Interviewer: Which surface does this minibinder cover on its target, a bacterial FHA domain-containing protein?

Designer: A largely hydrophobic patch, formed by the target's opening strand, the following helix and nearby strands and loops, with arginines at its edge. All structures and outcomes here are computed, not measured.

Interviewer: The target sequence is: MRALLLSLLIRQHMALQEKFNAKYPHAWLVWEAGAWNVPEEQNVAATRLPMMDLRDCLPAGDALCFELMGVADRGPLKLGRASHNTFVVNDATVSREQFALHPTPDGGWKVERLAQSRPVTVNGEALEAEQPRLLRTGDELKVGDVRLTFHDAPSFHARIGRIAAQVLAQAAAPPPPQR

The starting binder is: GKEELYREIKRLIERIERGDESLIEEAASLVKKALRRYPGDAEYQYEVQNLKYELKSYLVMRGEIERFYRLFQ

Predicted starting complex, target first:
Amino acid sequence: MRALLLSLLIRQHMALQEKFNAKYPHAWLVWEAGAWNVPEEQNVAATRLPMMDLRDCLPAGDALCFELMGVADRGPLKLGRASHNTFVVNDATVSREQFALHPTPDGGWKVERLAQSRPVTVNGEALEAEQPRLLRTGDELKVGDVRLTFHDAPSFHARIGRIAAQVLAQAAAPPPPQR
Amino acid sequence: GKEELYREIKRLIERIERGDESLIEEAASLVKKALRRYPGDAEYQYEVQNLKYELKSYLVMRGEIERFYRLFQ
Repeated sequence: MRALLLSLLIRQHMALQEKFNAKYPHAWLVWEAGAWNVPEEQNVAATRLPMMDLRDCLPAGDALCFELMGVADRGPLKLGRASHNTFVVNDATVSREQFALHPTPDGGWKVERLAQSRPVTVNGEALEAEQPRLLRTGDELKVGDVRLTFHDAPSFHARIGRIAAQVLAQAAAPPPPQR
Repeated sequence: GKEELYREIKRLIERIERGDESLIEEAASLVKKALRRYPGDAEYQYEVQNLKYELKSYLVMRGEIERFYRLFQ
């Protein structure tokens, strides 16, 4: 179970192209826009791929993408500020144990609120305690100042592919004329 | 050789991702060694940089981005 920087996944998509989708056949939860560092371009002189400056294609900064890989009988994936969670969200506005993600038998995911003192919203609607909610692709979870987006595999592949295509198009484009 | 070094780094990172954080300094050291030893091999450089970024991703998730920069300064 891994957390991967969005910038890394874009780099991998540019290298793997069609093979990217087969490598990542699972759902994702994306910790959106933060002060994530873009990859350093030092010592990449020999690379053929445009890895130099993703800031133009990631204007809000990098993101941290959580792999949602589980089976119903392995228990839930927990998210929160504390280091014992499956996914650590290091933000002061997030509870130590904030919410759990439960795999469903049909390959979906449900979110369950764990923290009593800090609300979780799904698309702006508060998640009630003890009422797990089925996630649909594109659903936005908000906890304190943190926004997370749920993606099924096809939706995630499309998101990464669009950014990778933007990077490649910008690397190939002539400079715009000054006027 | 360089392929054996790559596979060793990958094995260390996989163990780190499963929770063996005692391996982080060794993994970082071997990444730096690999990048320094084979500077003219563009494909190798790219693949080892991917491993470096996997390690970065793990440390960011743990809230230890400053440790990553110290390991690779």

What does M61D+R62H do?

Designer: In the binder's third helix, Met61 rests on target Leu64 and Val88, while Arg62 grazes target Ser83 and Val88. The candidate underperforms in silico, with no reliable placement. Burying aspartate against hydrocarbon is probably costly, though either mutation could be responsible.

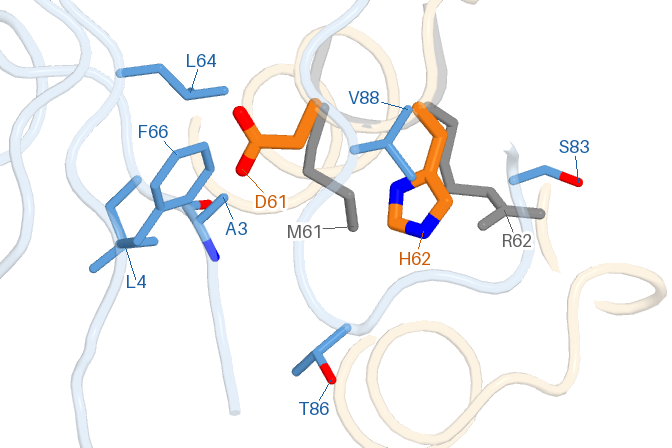
M61D+R62H overlaid on the parent pose near target Leu64, Ser83 and Val88, with old side chains gray, new ones orange and target residues blue. Each close-up shows one of several predicted models, with close polar atoms joined by dashes; a bond that most other predictions lack is treated as absent in the text.

Interviewer: And V60I+R62A?

Designer: Binder Val60 leans on target Trp36, and Arg62 has only those glancing contacts. The predicted effect is negative and the docking becomes uncertain. Isoleucine may crowd the site, or alanine may remove too much.

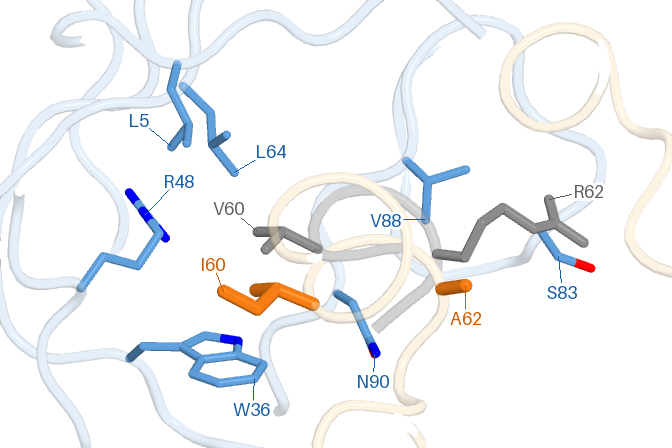
V60I+R62A near target Trp36, Ser83 and Val88.

Interviewer: What about K56R+R62W?

Designer: Binder Lys56 lies against target Leu5, and Arg62 again gives way. The modelled interaction gets weaker, without a convincing pose. Both replacements have broad, flat ends that may fit poorly.

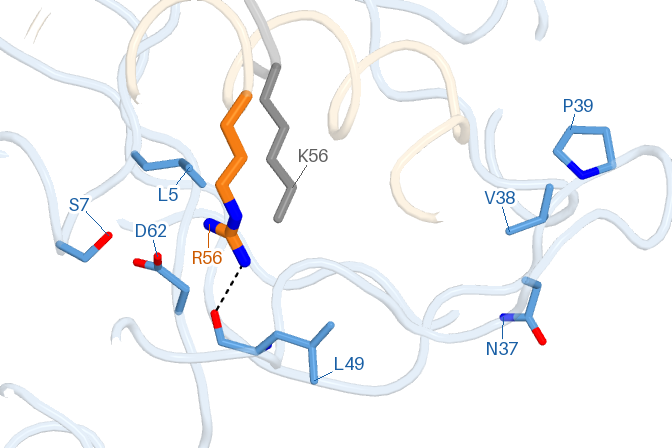
K56R near target Leu5.

Interviewer: How does Y53R+S57T fare?

Designer: Binder Tyr53 covers target Leu8 and Arg11. Binder Ser57 touches target Leu4 and hydrogen-bonds to the backbone of Leu5. The pair is computed to be unfavorable, and no clear arrangement emerges. Arginine might repel target Arg11, and threonine's methyl might lack room.

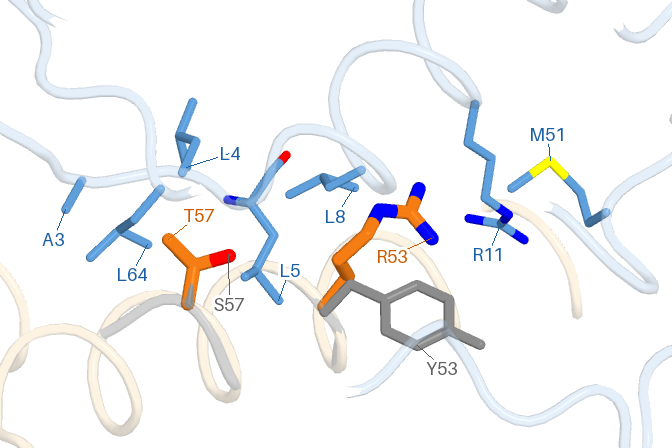
Y53R+S57T overlaid on the parent pose near target Leu4, Leu5, Leu8 and Arg11.

Interviewer: What happens with E14R?

Designer: Glu14, in the binder's first helix, has no lasting contact with the target. This candidate is predicted to bind more tightly and becomes the parent sequence. The pose shifts, and Arg14 sits near target Arg2. Like charges should repel, so that contact does not explain the gain.

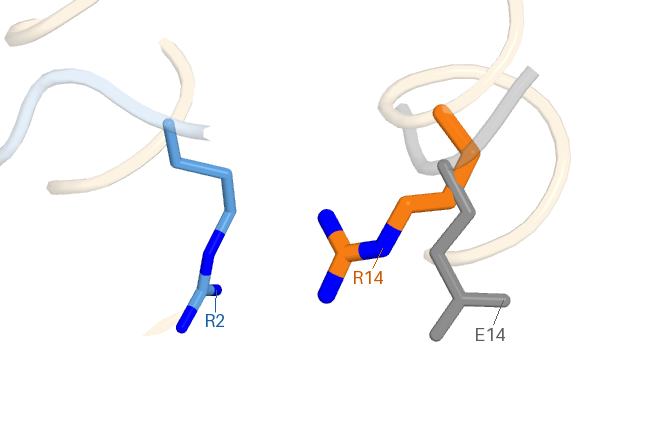
E14R near target Arg2.

Interviewer: And S57N?

Designer: Binder Ser57 still meets target Leu4 and bonds to the Leu5 backbone. The candidate is predicted to bind far more weakly, and its position is unresolved. Asparagine can hydrogen-bond too, but this spot probably needs something as small as serine.

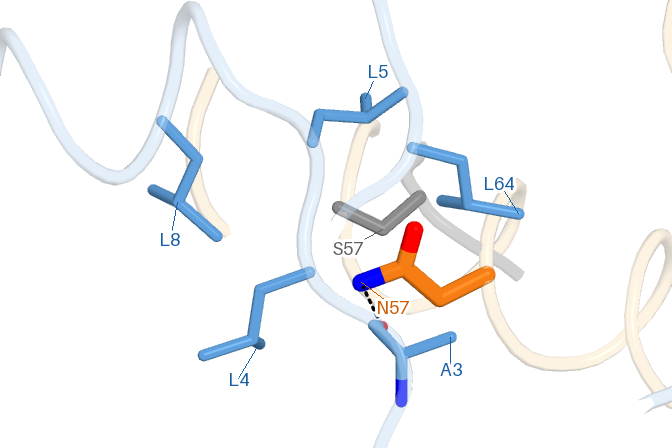
S57N near target Leu4 and Leu5.

Interviewer: What comes of V60I+R62Y?

Designer: Binder Val60 now touches target Leu5 as well as Trp36, and the backbone of binder Arg62 hydrogen-bonds to target Asn90. The predicted effect is strongly negative, with no dependable pose. Isoleucine is shared with an earlier loss, but its part cannot be separated from the change at 62.

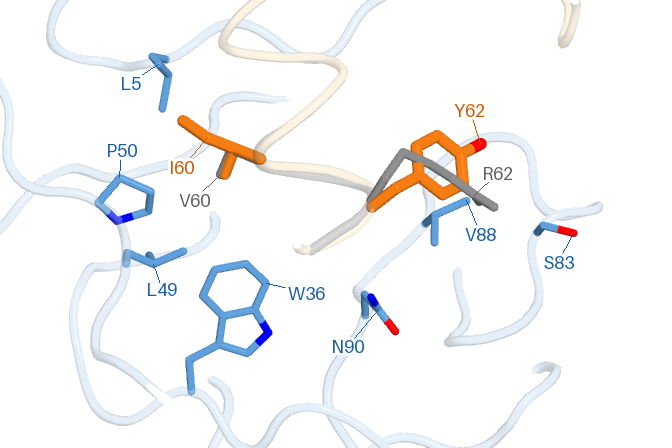
V60I+R62Y overlaid on the parent pose near target Leu5, Trp36 and Asn90.

Interviewer: How about Y53V+M61Q?

Designer: Binder Tyr53 sits on target Leu8, and Met61 on target Leu64 and Val88. The candidate underperforms in silico and finds no settled placement. Valine shortens one hydrophobic contact and glutamine makes the other polar, so both plausibly hurt.

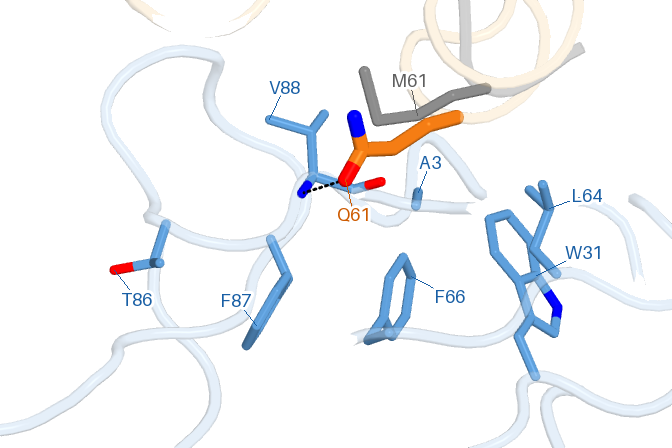
M61Q near target Leu64, Phe66 and Val88.

Interviewer: What does R14K+M61E do?

Designer: Binder Arg14 neighbors target Arg2, while Met61 occupies the patch at target Leu64 and Val88. The modelled interaction gets much weaker, and the docking is unreliable. Lysine preserves the charge, so I suspect glutamate on a greasy surface, though neither is tested alone.

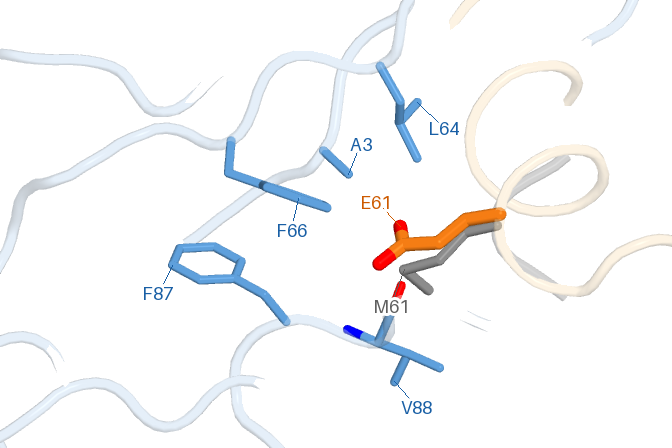
M61E overlaid on the parent pose near target Leu64, Phe66 and Val88.

Interviewer: And Y53S+R62Q?

Designer: These replace the binder's ring on target Leu8 and the residue whose backbone bonds to target Asn90. The combination is computed to be unfavorable, leaving the pose in doubt. Glutamine could keep a backbone bond, whereas serine probably leaves Leu8 uncovered.

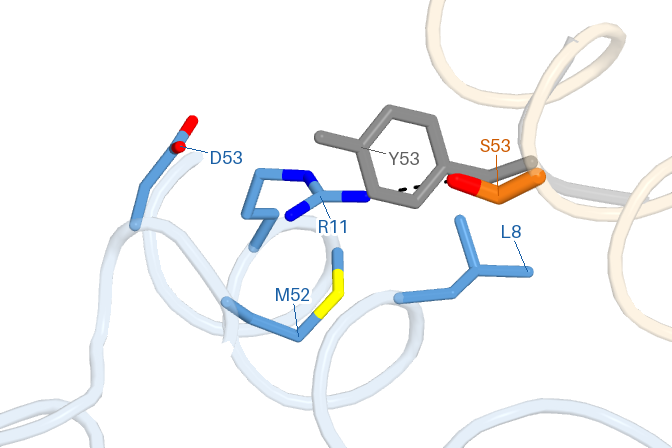
Y53S near target Leu8 and Arg11.

Interviewer: What about Y53K+Y69Q?

Designer: Binder Tyr53 contacts target Leu8, while Tyr69, in the fourth helix, makes no regular contact with the target. Binding is predicted to be much weaker, with no credible arrangement. Lysine may be a poor cover for leucine, and losing Tyr69 could disturb the binder's own fold.

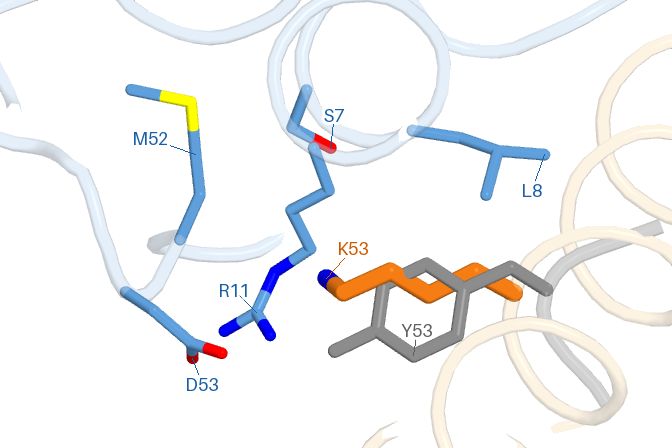
Y53K near target Leu8 and Arg11.

Interviewer: How does E17Q+I65V fare?

Designer: Glu17, in the binder's first helix, lies against target Arg2, and Ile65, in the fourth, has no consistent target partner. The candidate outperforms the parent by a wide margin in silico and replaces it. Gln17 stays against Arg2, and Val65 brushes target Thr47. Binder Val60 trades target Leu5 for Leu64, while binder Arg62 settles onto target Ser83 and hydrogen-bonds to its backbone. Better overall seating may be the reason, but neither mutation can take sole credit.

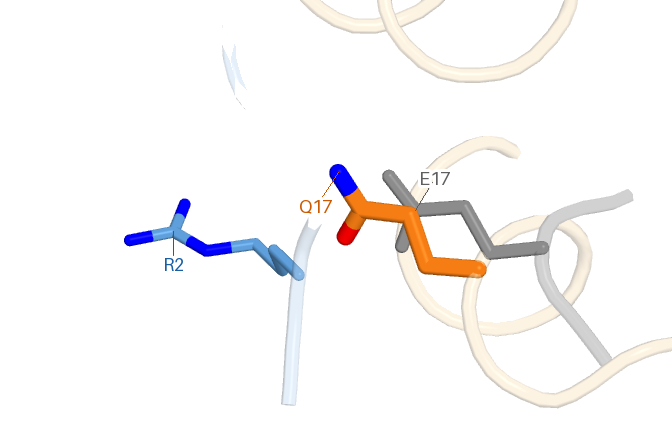
E17Q near target Arg2.

Interviewer: What does Y53V do by itself?

Designer: It removes the binder's ring from target Leu8. The effect is computed to be highly unfavorable, and no trustworthy pose remains. Valine is hydrophobic, but is probably too short and branches too close to the backbone to replace tyrosine.

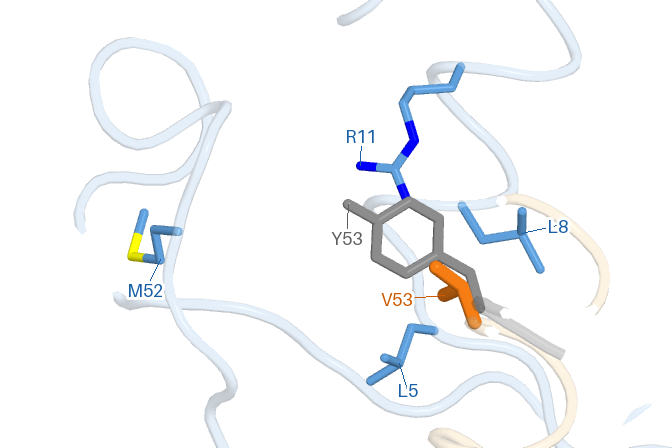
Y53V near target Leu5, Leu8 and Arg11.

Interviewer: And K33E+R62M?

Designer: Lys33, in the binder's second helix, has no stable target contact, while Arg62 rests on target Ser83 and bonds to its backbone. The modelled interaction gets stronger, making this the parent sequence. Glu33 also lacks a steady partner. Met62 lies on target Val88, its backbone bonding to target Asn90, and binder Val60 returns from target Leu64 to Leu5. A flexible nonpolar chain plausibly suits Val88, although the charge reversal at 33 may contribute.

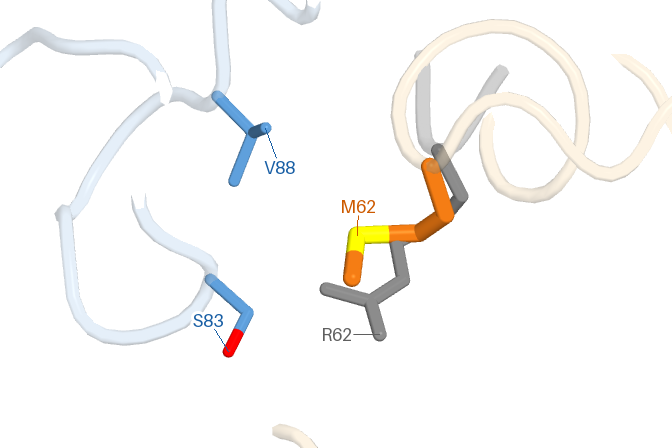
R62M near target Ser83 and Val88.

Interviewer: What happens with Q49R+E54D?

Designer: In the binder's third helix, Gln49 skims target Arg11, and Glu54 forms a salt bridge with target Arg2 while touching Leu4. The predicted effect is sharply negative, with the placement uncertain. Aspartate may be too short for the bridge, and the new arginine may repel Arg11.

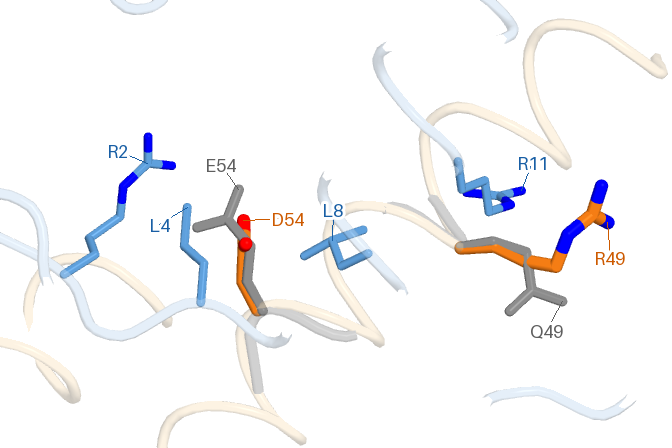
Q49R+E54D overlaid on the parent pose near target Arg2, Leu4 and Arg11.

Interviewer: How about S57R+G63Y?

Designer: Binder Ser57 holds its place at target Leu4 and Leu5, and Gly63, in a binder loop, just reaches target Asn90. This candidate underperforms badly in silico and has no well-defined pose. Arginine probably overfills serine's space, and tyrosine may strain a turn that relies on glycine's flexibility.

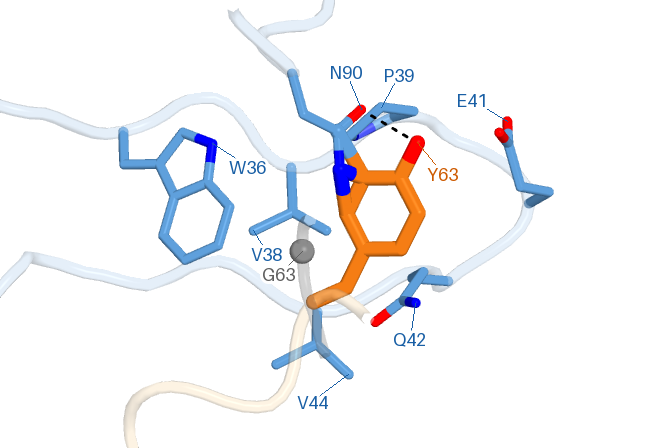
G63Y near target Trp36 and Asn90.

Interviewer: And Y53L?

Designer: In this parent, binder Tyr53 touches both Leu8 and Met51 of the target. The candidate is predicted to bind more weakly, so the tyrosine stays. Leu53 keeps Leu8 but loses Met51, while binder Val65 picks up target Leu49. Leucine seems to supply the hydrophobic contact without the ring's reach.

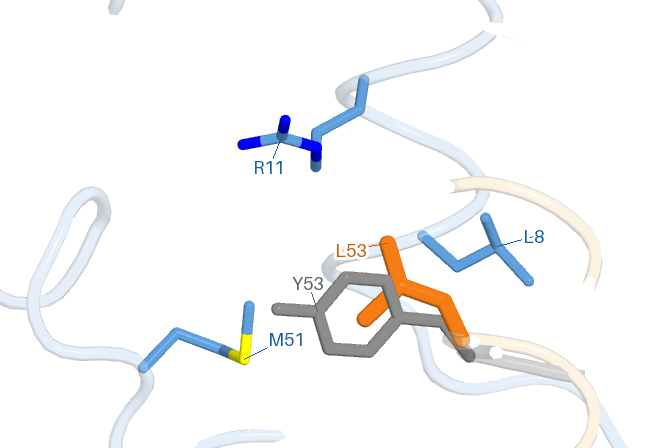
Y53L near target Leu8, Arg11 and Met51.

Interviewer: Which design comes out best overall?

Designer: The one carrying E14R+E17Q+K33E+R62M+I65V. It far outperforms the start in silico, and its interface is modelled with confidence.

Its sequence is: GKEELYREIKRLIRRIQRGDESLIEEAASLVKEALRRYPGDAEYQYEVQNLKYELKSYLVMMGEVERFYRLFQ

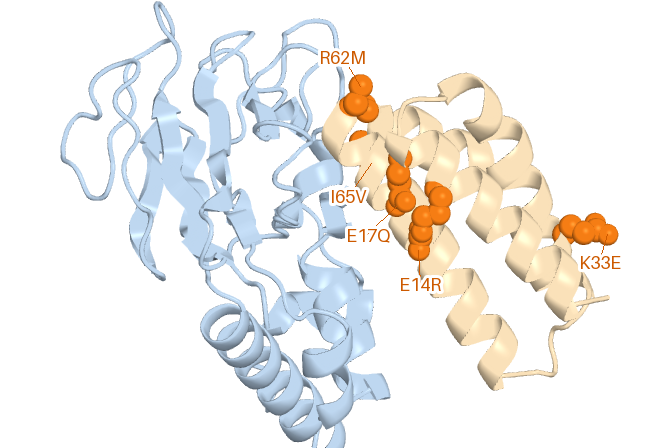
The whole final complex, with the target pale blue, the binder pale orange and side chains that differ from the start as orange spheres.

Interviewer: So what does this target want from a binder?

Designer: The predictions favor an interface carried by the binder's third helix. It needs a large aromatic side chain at 53, where tyrosine spans target Leu8 and Met51, and a small serine at 57 to bond to the target's Leu5 backbone. Single mutations support both choices.

Paired mutations suggest, less firmly, keeping Val60 against target Leu5 and Trp36, Met61 against target Leu64 and Val88, and Lys56 along target Leu5. Glutamate at 54 has the length to pair with target Arg2, and methionine at 62 extends the nonpolar cover over target Val88.

At the rim, the predictions favor Arg14 and Gln17 near target Arg2, and Val65 on target Thr47, though the reasons are less clear. Binder Tyr46 rests on target Arg11 and Ala15, and binder Asn50 hydrogen-bonds to Arg11, but neither is varied. The changes to avoid, according to the predictions, are smaller or charged residues at 53, added bulk at 57 and, probably, polar or acidic groups at 61.